Student: The target is the DUF3077 domain-containing protein from Pseudomonas.

Target sequence: MTHSPSPIFLIAPDIDNHTLLEYACVSLASASAMASDFARDLKGPQGQVLLGIQQSIMLGELAVNRALDNLDQP

Starting minibinder: MSEELEGLSKEEAKEAFKEAVKVFEKAYELFQRMVELLKEFPDDDEKMKKKLKKMEEHVKIMKKILERMEANAEEQE

Modelled complex:
Amino acid sequence: MTHSPSPIFLIAPDIDNHTLLEYACVSLASASAMASDFARDLKGPQGQVLLGIQQSIMLGELAVNRALDNLDQP
Amino acid sequence: MSEELEGLSKEEAKEAFKEAVKVFEKAYELFQRMVELLKEFPDDDEKMKKKLKKMEEHVKIMKKILERMEANAEEQE
Repeated sequence: MTHSPSPIFLIAPDIDNHTLLEYACVSLASASAMASDFARDLKGPQGQVLLGIQQSIMLGELAVNRALDNLDQP
Repeated sequence: MSEELEGLSKEEAKEAFKEAVKVFEKAYELFQRMVELLKEFPDDDEKMKKKLKKMEEHVKIMKKILERMEANAEEQE
């Protein structure tokens, strides 16, 4: 398993907004996956807190994805 | 014929981008806060320590994305 989202550390200052939203979507998906992976290995009540936060990050990912789709609409 | 195959008029695209920045900022703050909470209740397990370090690095990646998004939104003004 690779850590492929990391290439966005070198963000060109002239990047267009559509490409930047794509980076944002990938980073949210990665954050959600990391939170889920961490929560799966936790025991006790800390795991439930993480699952709640992870769900909120997923909602953010869906919202950014919808914005990206709206920009792509004919 | 539309000049912008990515969809909206220039003004609508700017507003959609600004909304997306706000959504991303909130998600970033939630993730960053989660990482801070996990650091307050550290796990001795080396696997968990490694996972937390990766999450800390990802907070930095998300912050750079947010900073660029905010700069792009300001430059459109």

Tutor: Every structure, and every gain, loss or tie in binding, is a computed estimate rather than a measurement.

Student: The first trial makes the binder replacements E6→D, L30→V, M34→S and N72→D. M34 rests against target A35, L50 and I53, and N72 hydrogen-bonds to target N17 and the I15 backbone. What happens to target engagement?

Tutor: It is predicted to weaken, so the starting design remains the parent, the best so far. S34 keeps only target I53, and D72 loses its hydrogen bonds. Serine offers little hydrophobic surface and aspartate lacks asparagine's donor group, so either could contribute.

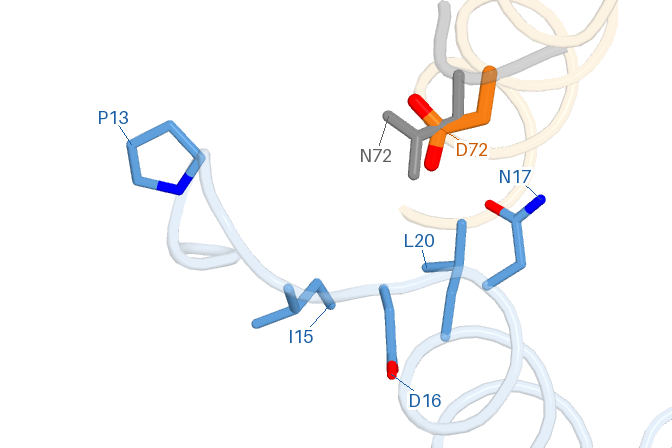
N72→D near target I15 and N17, with the old side chain gray, the new one orange and target residues blue. Here and below, any dashes link polar atoms that lie close in one sampled model; the text counts only contacts that most of the models share.

Student: Next come L8→I, K54→M, M69→F and N72→D. M69 lies against target L20 and A24. How does binding strength respond?

Tutor: Predicted strength decreases. F69 adds target L21, but D72 again gives up its hydrogen bonds, which makes it a suspect in both trials.

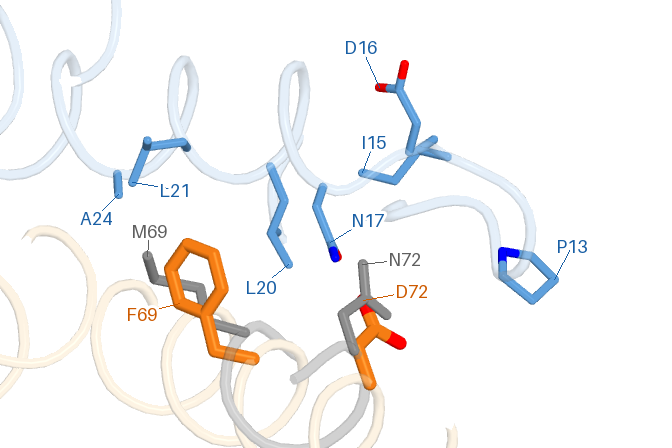
M69→F and N72→D near target I15, N17, L20, L21 and A24.

Student: Does binding rise with M62→E and M69→I? Binder M62 touches target A31.

Tutor: No, it is predicted to fall sharply. E62 shifts to target S27, and I69 trades target A24 for L21. A charge beside a nonpolar surface may be costly, and branched isoleucine may fit poorly, but their effects aren't separated.

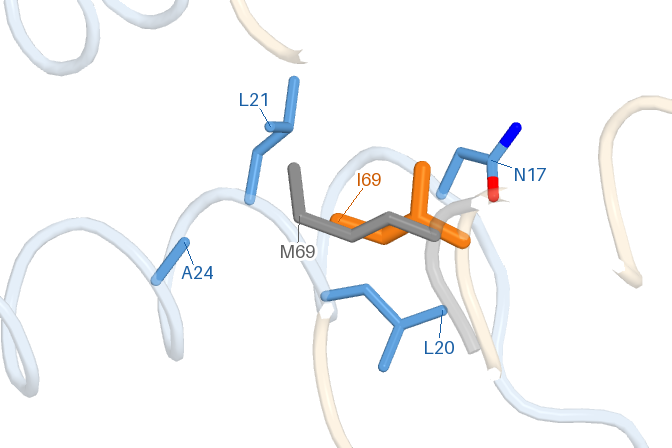
M69→I among target L20, L21 and A24.

Student: F24 contacts target A24 and L28, while L38 contacts target F38 and L50. What do F24→Y and L38→A do to engagement?

Tutor: Probably nothing, so the parent stays. Y24 keeps its partners and hydrogen-bonds to target S27. A38 loses target L50, while binder F41 picks up target L42, perhaps compensating.

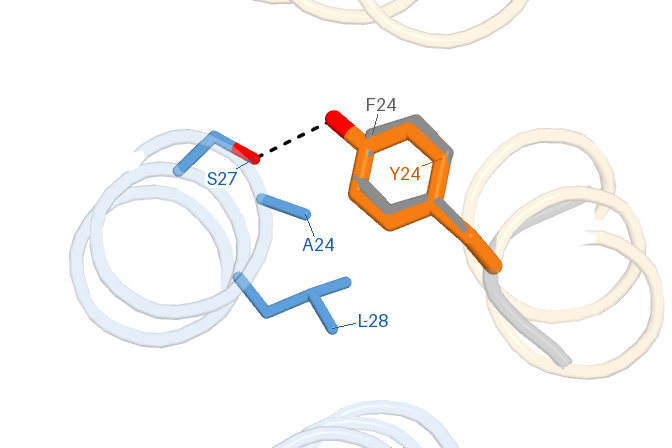
F24→Y beside target A24, S27 and L28.

Student: Consider F24→I, L52→M, I65→L and Q76→E. I65 sits against target I11, Y23 and A24, and Q76 hydrogen-bonds to target N17. What is the impact on strength?

Tutor: The prediction is a decrease. I24 exchanges target L28 for V64, L65 loses target I11, and E76 drops the hydrogen bond. These losses may together outweigh the closer contact of M52 with target F38.

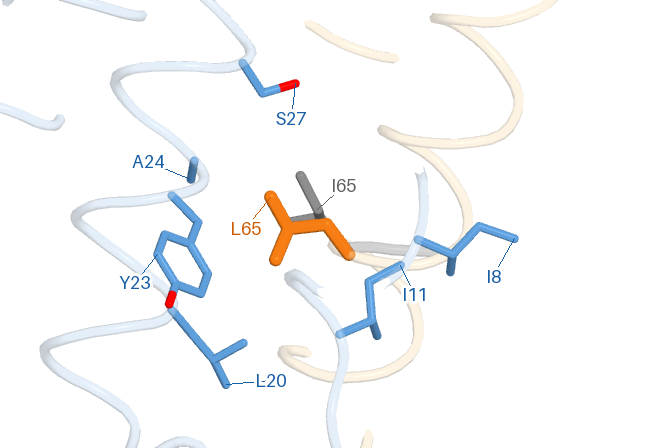
I65→L near target I11, Y23 and A24.

Student: Does binding rise after G7→F, L38→Y, H58→S and N72→W? H58 hydrogen-bonds to the target's S27 backbone and lies against its S27, A31 and M34.

Tutor: No, a steep fall is predicted. S58 retains only target M34, W72 leans on target N17 without hydrogen bonding, and binder M48 loses target F38, D41 and L42. Weakening several stretches of the interface at once may explain the size.

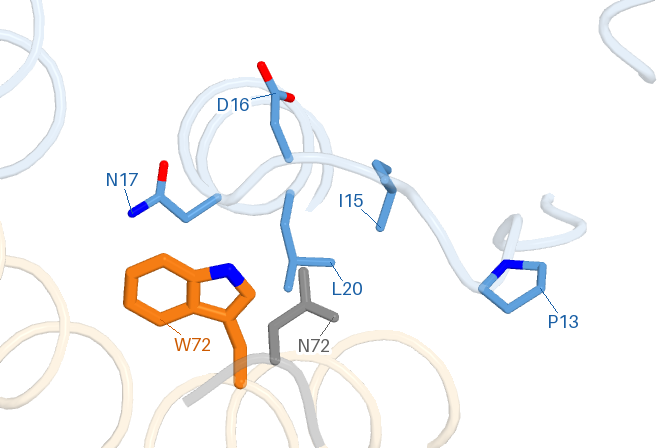
N72→W near target I15, D16 and N17.

Student: How does engagement fare with E6→G, A13→R, L38→A and Q76→M? Binder A13 only grazes target L71.

Tutor: It is probably unchanged. R13 reaches target L71 and hydrogen-bonds to the Q73 backbone, while A38 loses target L50 and M76 loses the bond to target N17. Gains may offset losses, or these contacts may matter little.

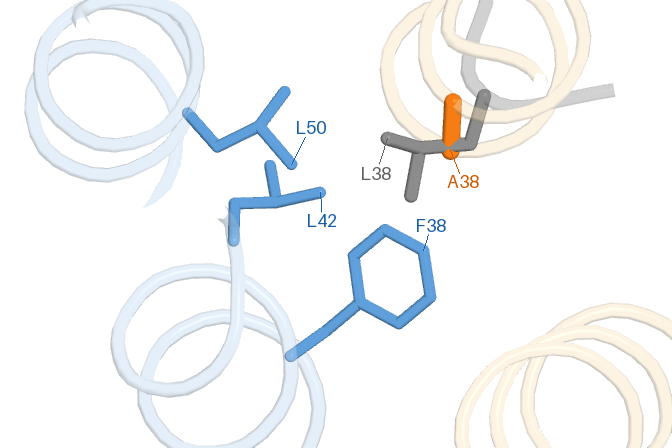
L38→A near target F38, L42 and L50.

Student: Now take E6→D, L30→I, M34→R and N72→V. L30 just brushes target I53 and S56. What happens to strength?

Tutor: Computed strength decreases. I30 meets both more fully, but R34 leaves target A35 and L50, lying along V49 and I53, and V72 cannot hydrogen-bond through its side chain. As in the first trial, binder positions 34 and 72 change together, so neither takes the blame alone.

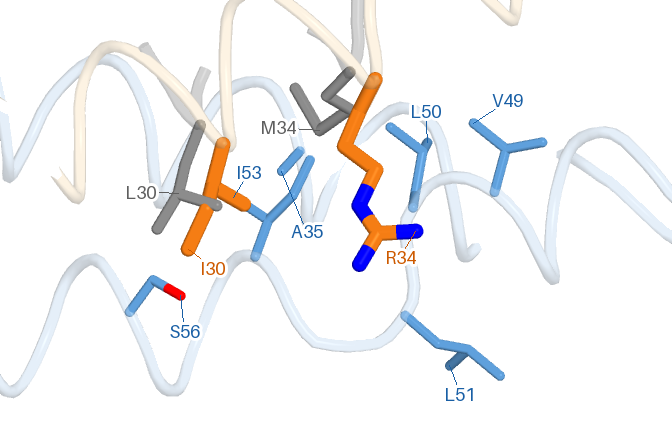
M34→R and L30→I near target A35, V49, L50, I53 and S56.

Student: Does binding rise with E6→R and A20→W? A20 lightly touches target L21, V64 and A67.

Tutor: No, it falls in the prediction. R6 makes no lasting contact. W20 presses against target A63 and A67, while binder V23 loses A63, suggesting that the large ring crowds its neighbor.

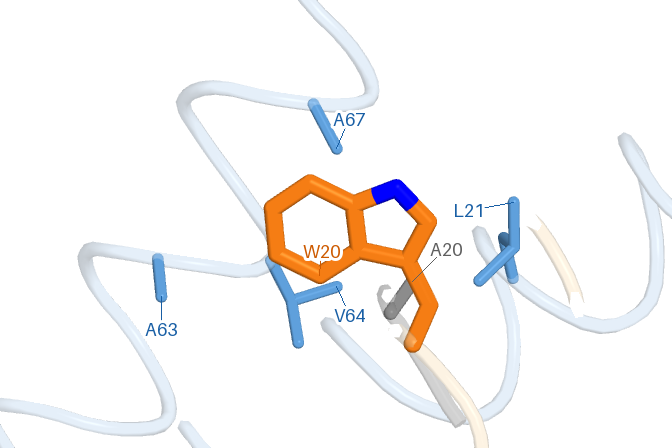
A20→W among target L21, A63, V64 and A67.

Student: What about engagement after E6→N and E57→Y? E6 skims target L71 and Q73, and E57 has no regular partner.

Tutor: Probably no change. Y57 lies against target P7 and hydrogen-bonds to its backbone, but contact with this end of the target apparently adds little.

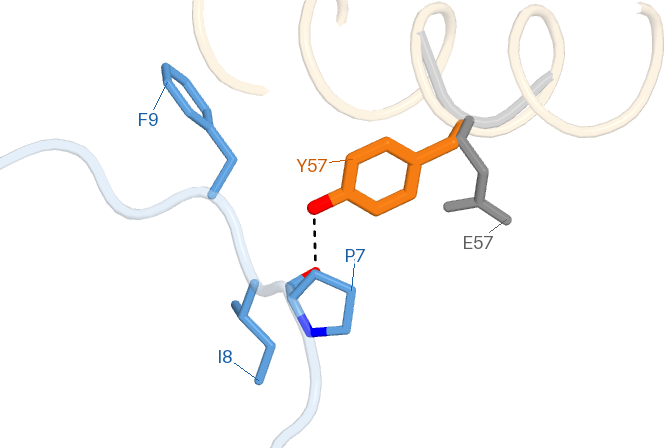
E57→Y beside target P7, I8 and F9.

Student: The next trial has L5→Q, F17→D, F31→K and L38→Q. F17 contacts target N17 and L21, and F31 contacts target A31 and I57. How is strength affected?

Tutor: Predicted strength drops greatly. The binder can no longer be placed reliably, so there are no new contacts to describe. Swapping hydrophobic side chains for polar and charged ones probably spoils the binding face, and perhaps the fold.

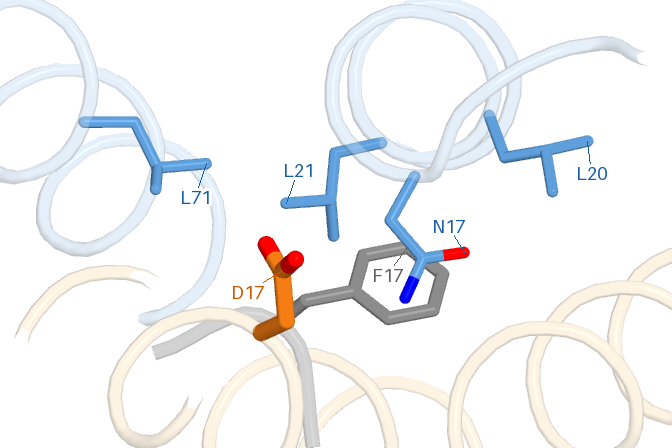
F17→D near target N17, L20 and L21.

Student: Does binding rise if F24→Y and L38→A are joined by H58→Q and N72→Y, at the positions that hydrogen-bond to target S27 and N17?

Tutor: No, it is predicted to fall. Q58 keeps the backbone bond to target S27, whereas Y72 rests on target D16 and N17 without hydrogen bonds. The first pair was neutral alone, which implicates the added pair, and the contacts point more toward Y72.

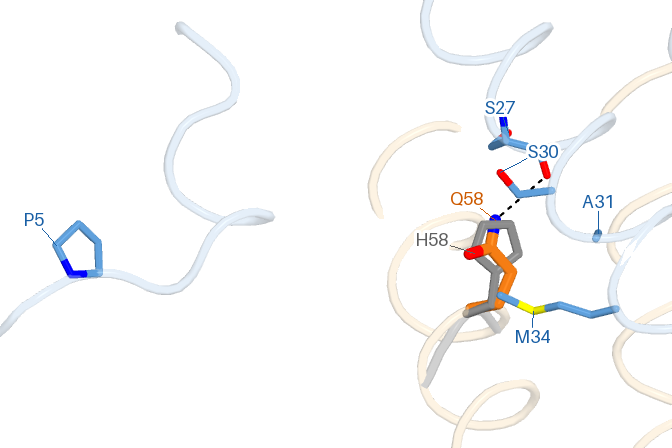
H58→Q near target S27, A31 and M34.

Student: What do A16→V and L30→D mean for engagement? A16 has slight contact with target A67, as L30 does with target I53 and S56.

Tutor: Engagement is probably stronger, and this design becomes the parent. V16 settles against target A67 and L71, D30 hydrogen-bonds to target S56, and binder K47 gains a salt bridge to target D41. Valine plausibly fills a hydrophobic gap while aspartate suits the serine hydroxyl, though neither is tested alone.

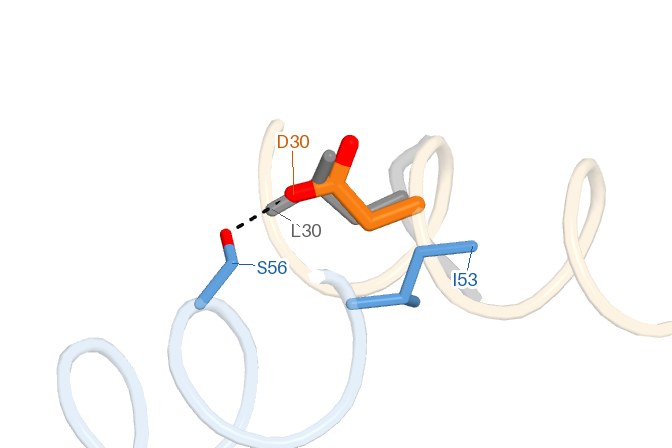
L30→D beside target I53 and S56.

Student: On that parent, how do L5→I, F24→V, F41→W and I65→L affect strength? F41 has no stable partner, and I65 now touches target F9 as well as I11, Y23 and A24.

Tutor: Predicted strength is unaffected, so none is kept. V24 has only faint contacts and L65 loses target I11, while W41 reaches target Q46. Binder positions 24 and 65 seem to allow some hydrophobic variation, at least in this combination.

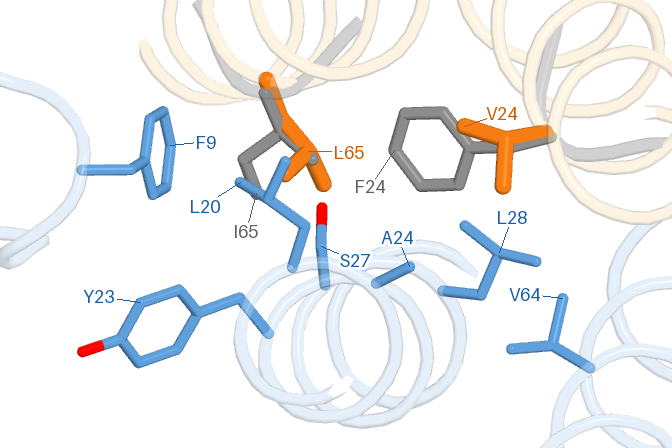
I65→L and F24→V near target F9, Y23, A24 and L28.

Student: Does binding rise after L8→S and M55→E? L8 meets target N70, and M55 meets target M34 and F38.

Tutor: No, the prediction stays flat. S8 lets go, but binder V16 picks up target N70. E55 keeps both partners, possibly using its methylene groups while the charge faces solvent.

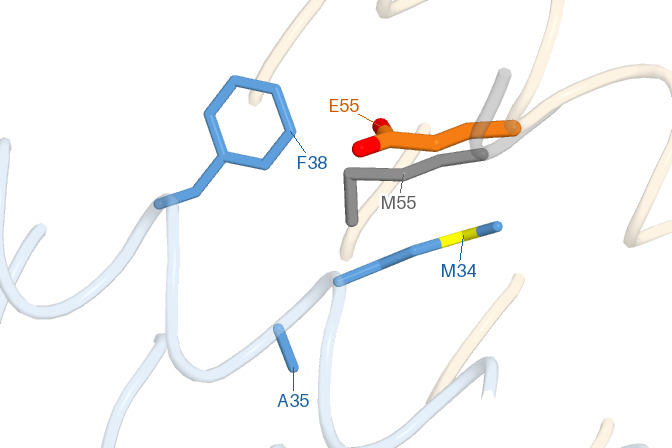
M55→E beside target M34, A35 and F38.

Student: How does engagement respond to V16→T, A27→V, L37→Y and L38→Y? A27 sits loosely by target L28 and I57, and L37 by target V49.

Tutor: It probably holds level. V27 and Y37 tighten those contacts, Y38 adds target L42 and a hydrogen bond to the Q46 backbone, and T16 trades target L71 for N70. Binder L8 loses target N70 and binder M34 loses target A35, which may cancel the gains.

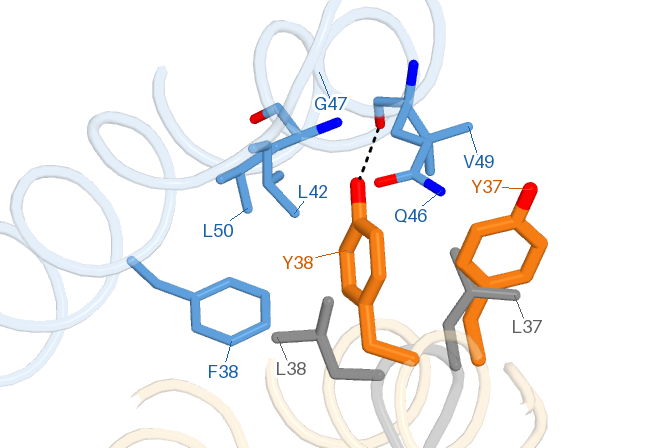
L38→Y and L37→Y near target F38, L42, Q46, V49 and L50.

Student: What is the impact on strength of E6→N, L38→A, P42→V and R68→Q? P42 has no consistent contact. R68 lies against target I11, P13, I15 and L20, and hydrogen-bonds to the P13 backbone.

Tutor: Predicted strength increases, making this the parent. Q68 preserves those contacts without the charge, and V42 grazes target F38. A38 gives up target L50, while binder F41 gains target L42, Q46 and L50. The smaller residue may make room for that ring, but L38→A brings no gain in earlier combinations, so the credit stays shared.

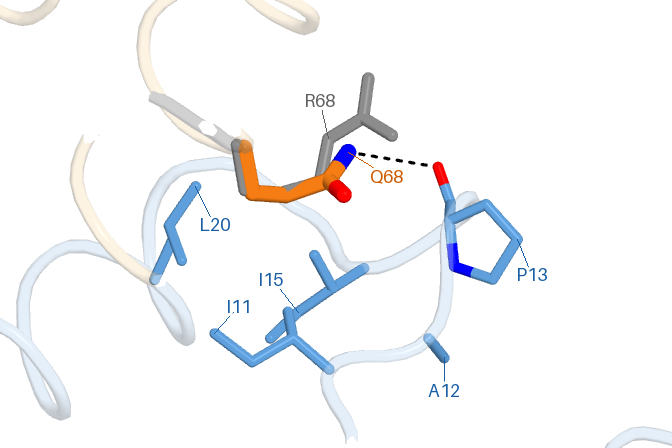
R68→Q among target I11, P13, I15 and L20.

Student: Does binding rise with D43→E and I61→L? D43 makes no steady contact, while I61 touches target F9.

Tutor: No, it is predicted to stay flat, and the parent stands. E43 also finds no partner, L61 loses target F9, and binder I65 loses target I11. These contacts may be peripheral.

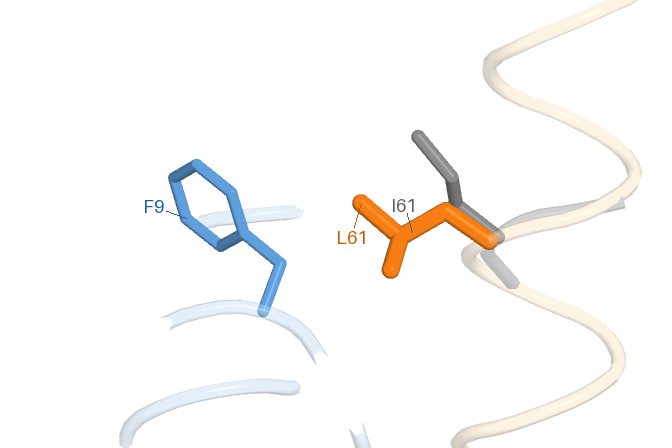
I61→L beside target F9.

Student: And engagement when I61→L is paired with L5→M? L5 just reaches target P74.

Tutor: Again, probably no change. Neither new side chain holds on to the target, reinforcing the inference that the F9 contact is dispensable.

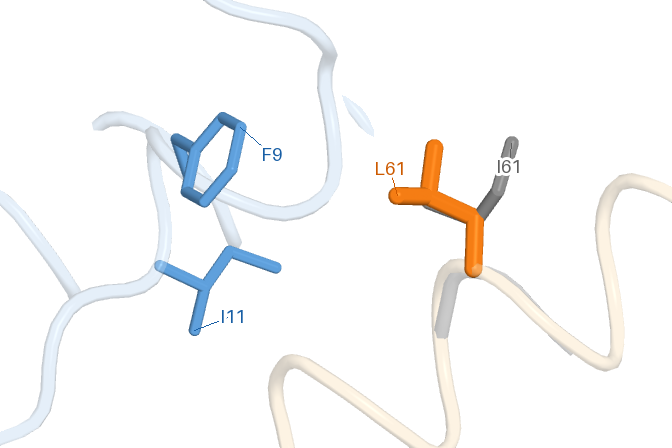
I61→L near target F9 and I11.

Student: Which design is best overall?

Tutor: The one that carries A16→V and L30→D, followed by E6→N, L38→A, P42→V and R68→Q. It is predicted to bind more strongly than the start, with a confidently modelled interface.

Final sequence: MSEELNGLSKEEAKEVFKEAVKVFEKAYEDFQRMVELAKEFVDDDEKMKKKLKKMEEHVKIMKKILEQMEANAEEQE

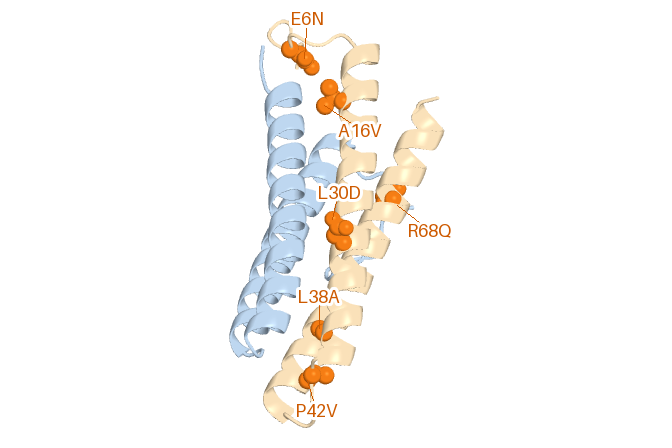
The final complex, with the target pale blue, the binder pale orange and side chains that differ from the start as orange spheres.

Student: What does this target want from a binder?

Tutor: The predictions favor a hydrophobic face along the target's helices, with well-placed polar partners. On the binder's first helix, V16 covers target A67 and L71, F17 meets L21, F31 meets A31 and I57, and M34 meets A35, L50 and I53. A small residue at binder position 38 goes well with an aromatic at 41 reaching target L42 and L50. On the second helix, binder M48, I65 and M69 extend the nonpolar face.

Among polar contacts, they favor binder D30 for target S56, lysines at 47 and 51 for the acidic patch of target D37 and D41, H58 for the target's S27 backbone, and Q68 along the target loop around P13. Binder N72, bonding to target I15 and N17, looks worth keeping: every trial that replaces it fares worse, though always alongside other replacements.

They argue against charge at binder positions 17, 31, 34 and 62, a bulky ring at 20, and a tiny side chain at 34 or 58, all on the evidence of combined replacements. Binder positions 5, 6, 55, 57 and 61 appear more forgiving, and extra contacts alone do not guarantee stronger predicted binding.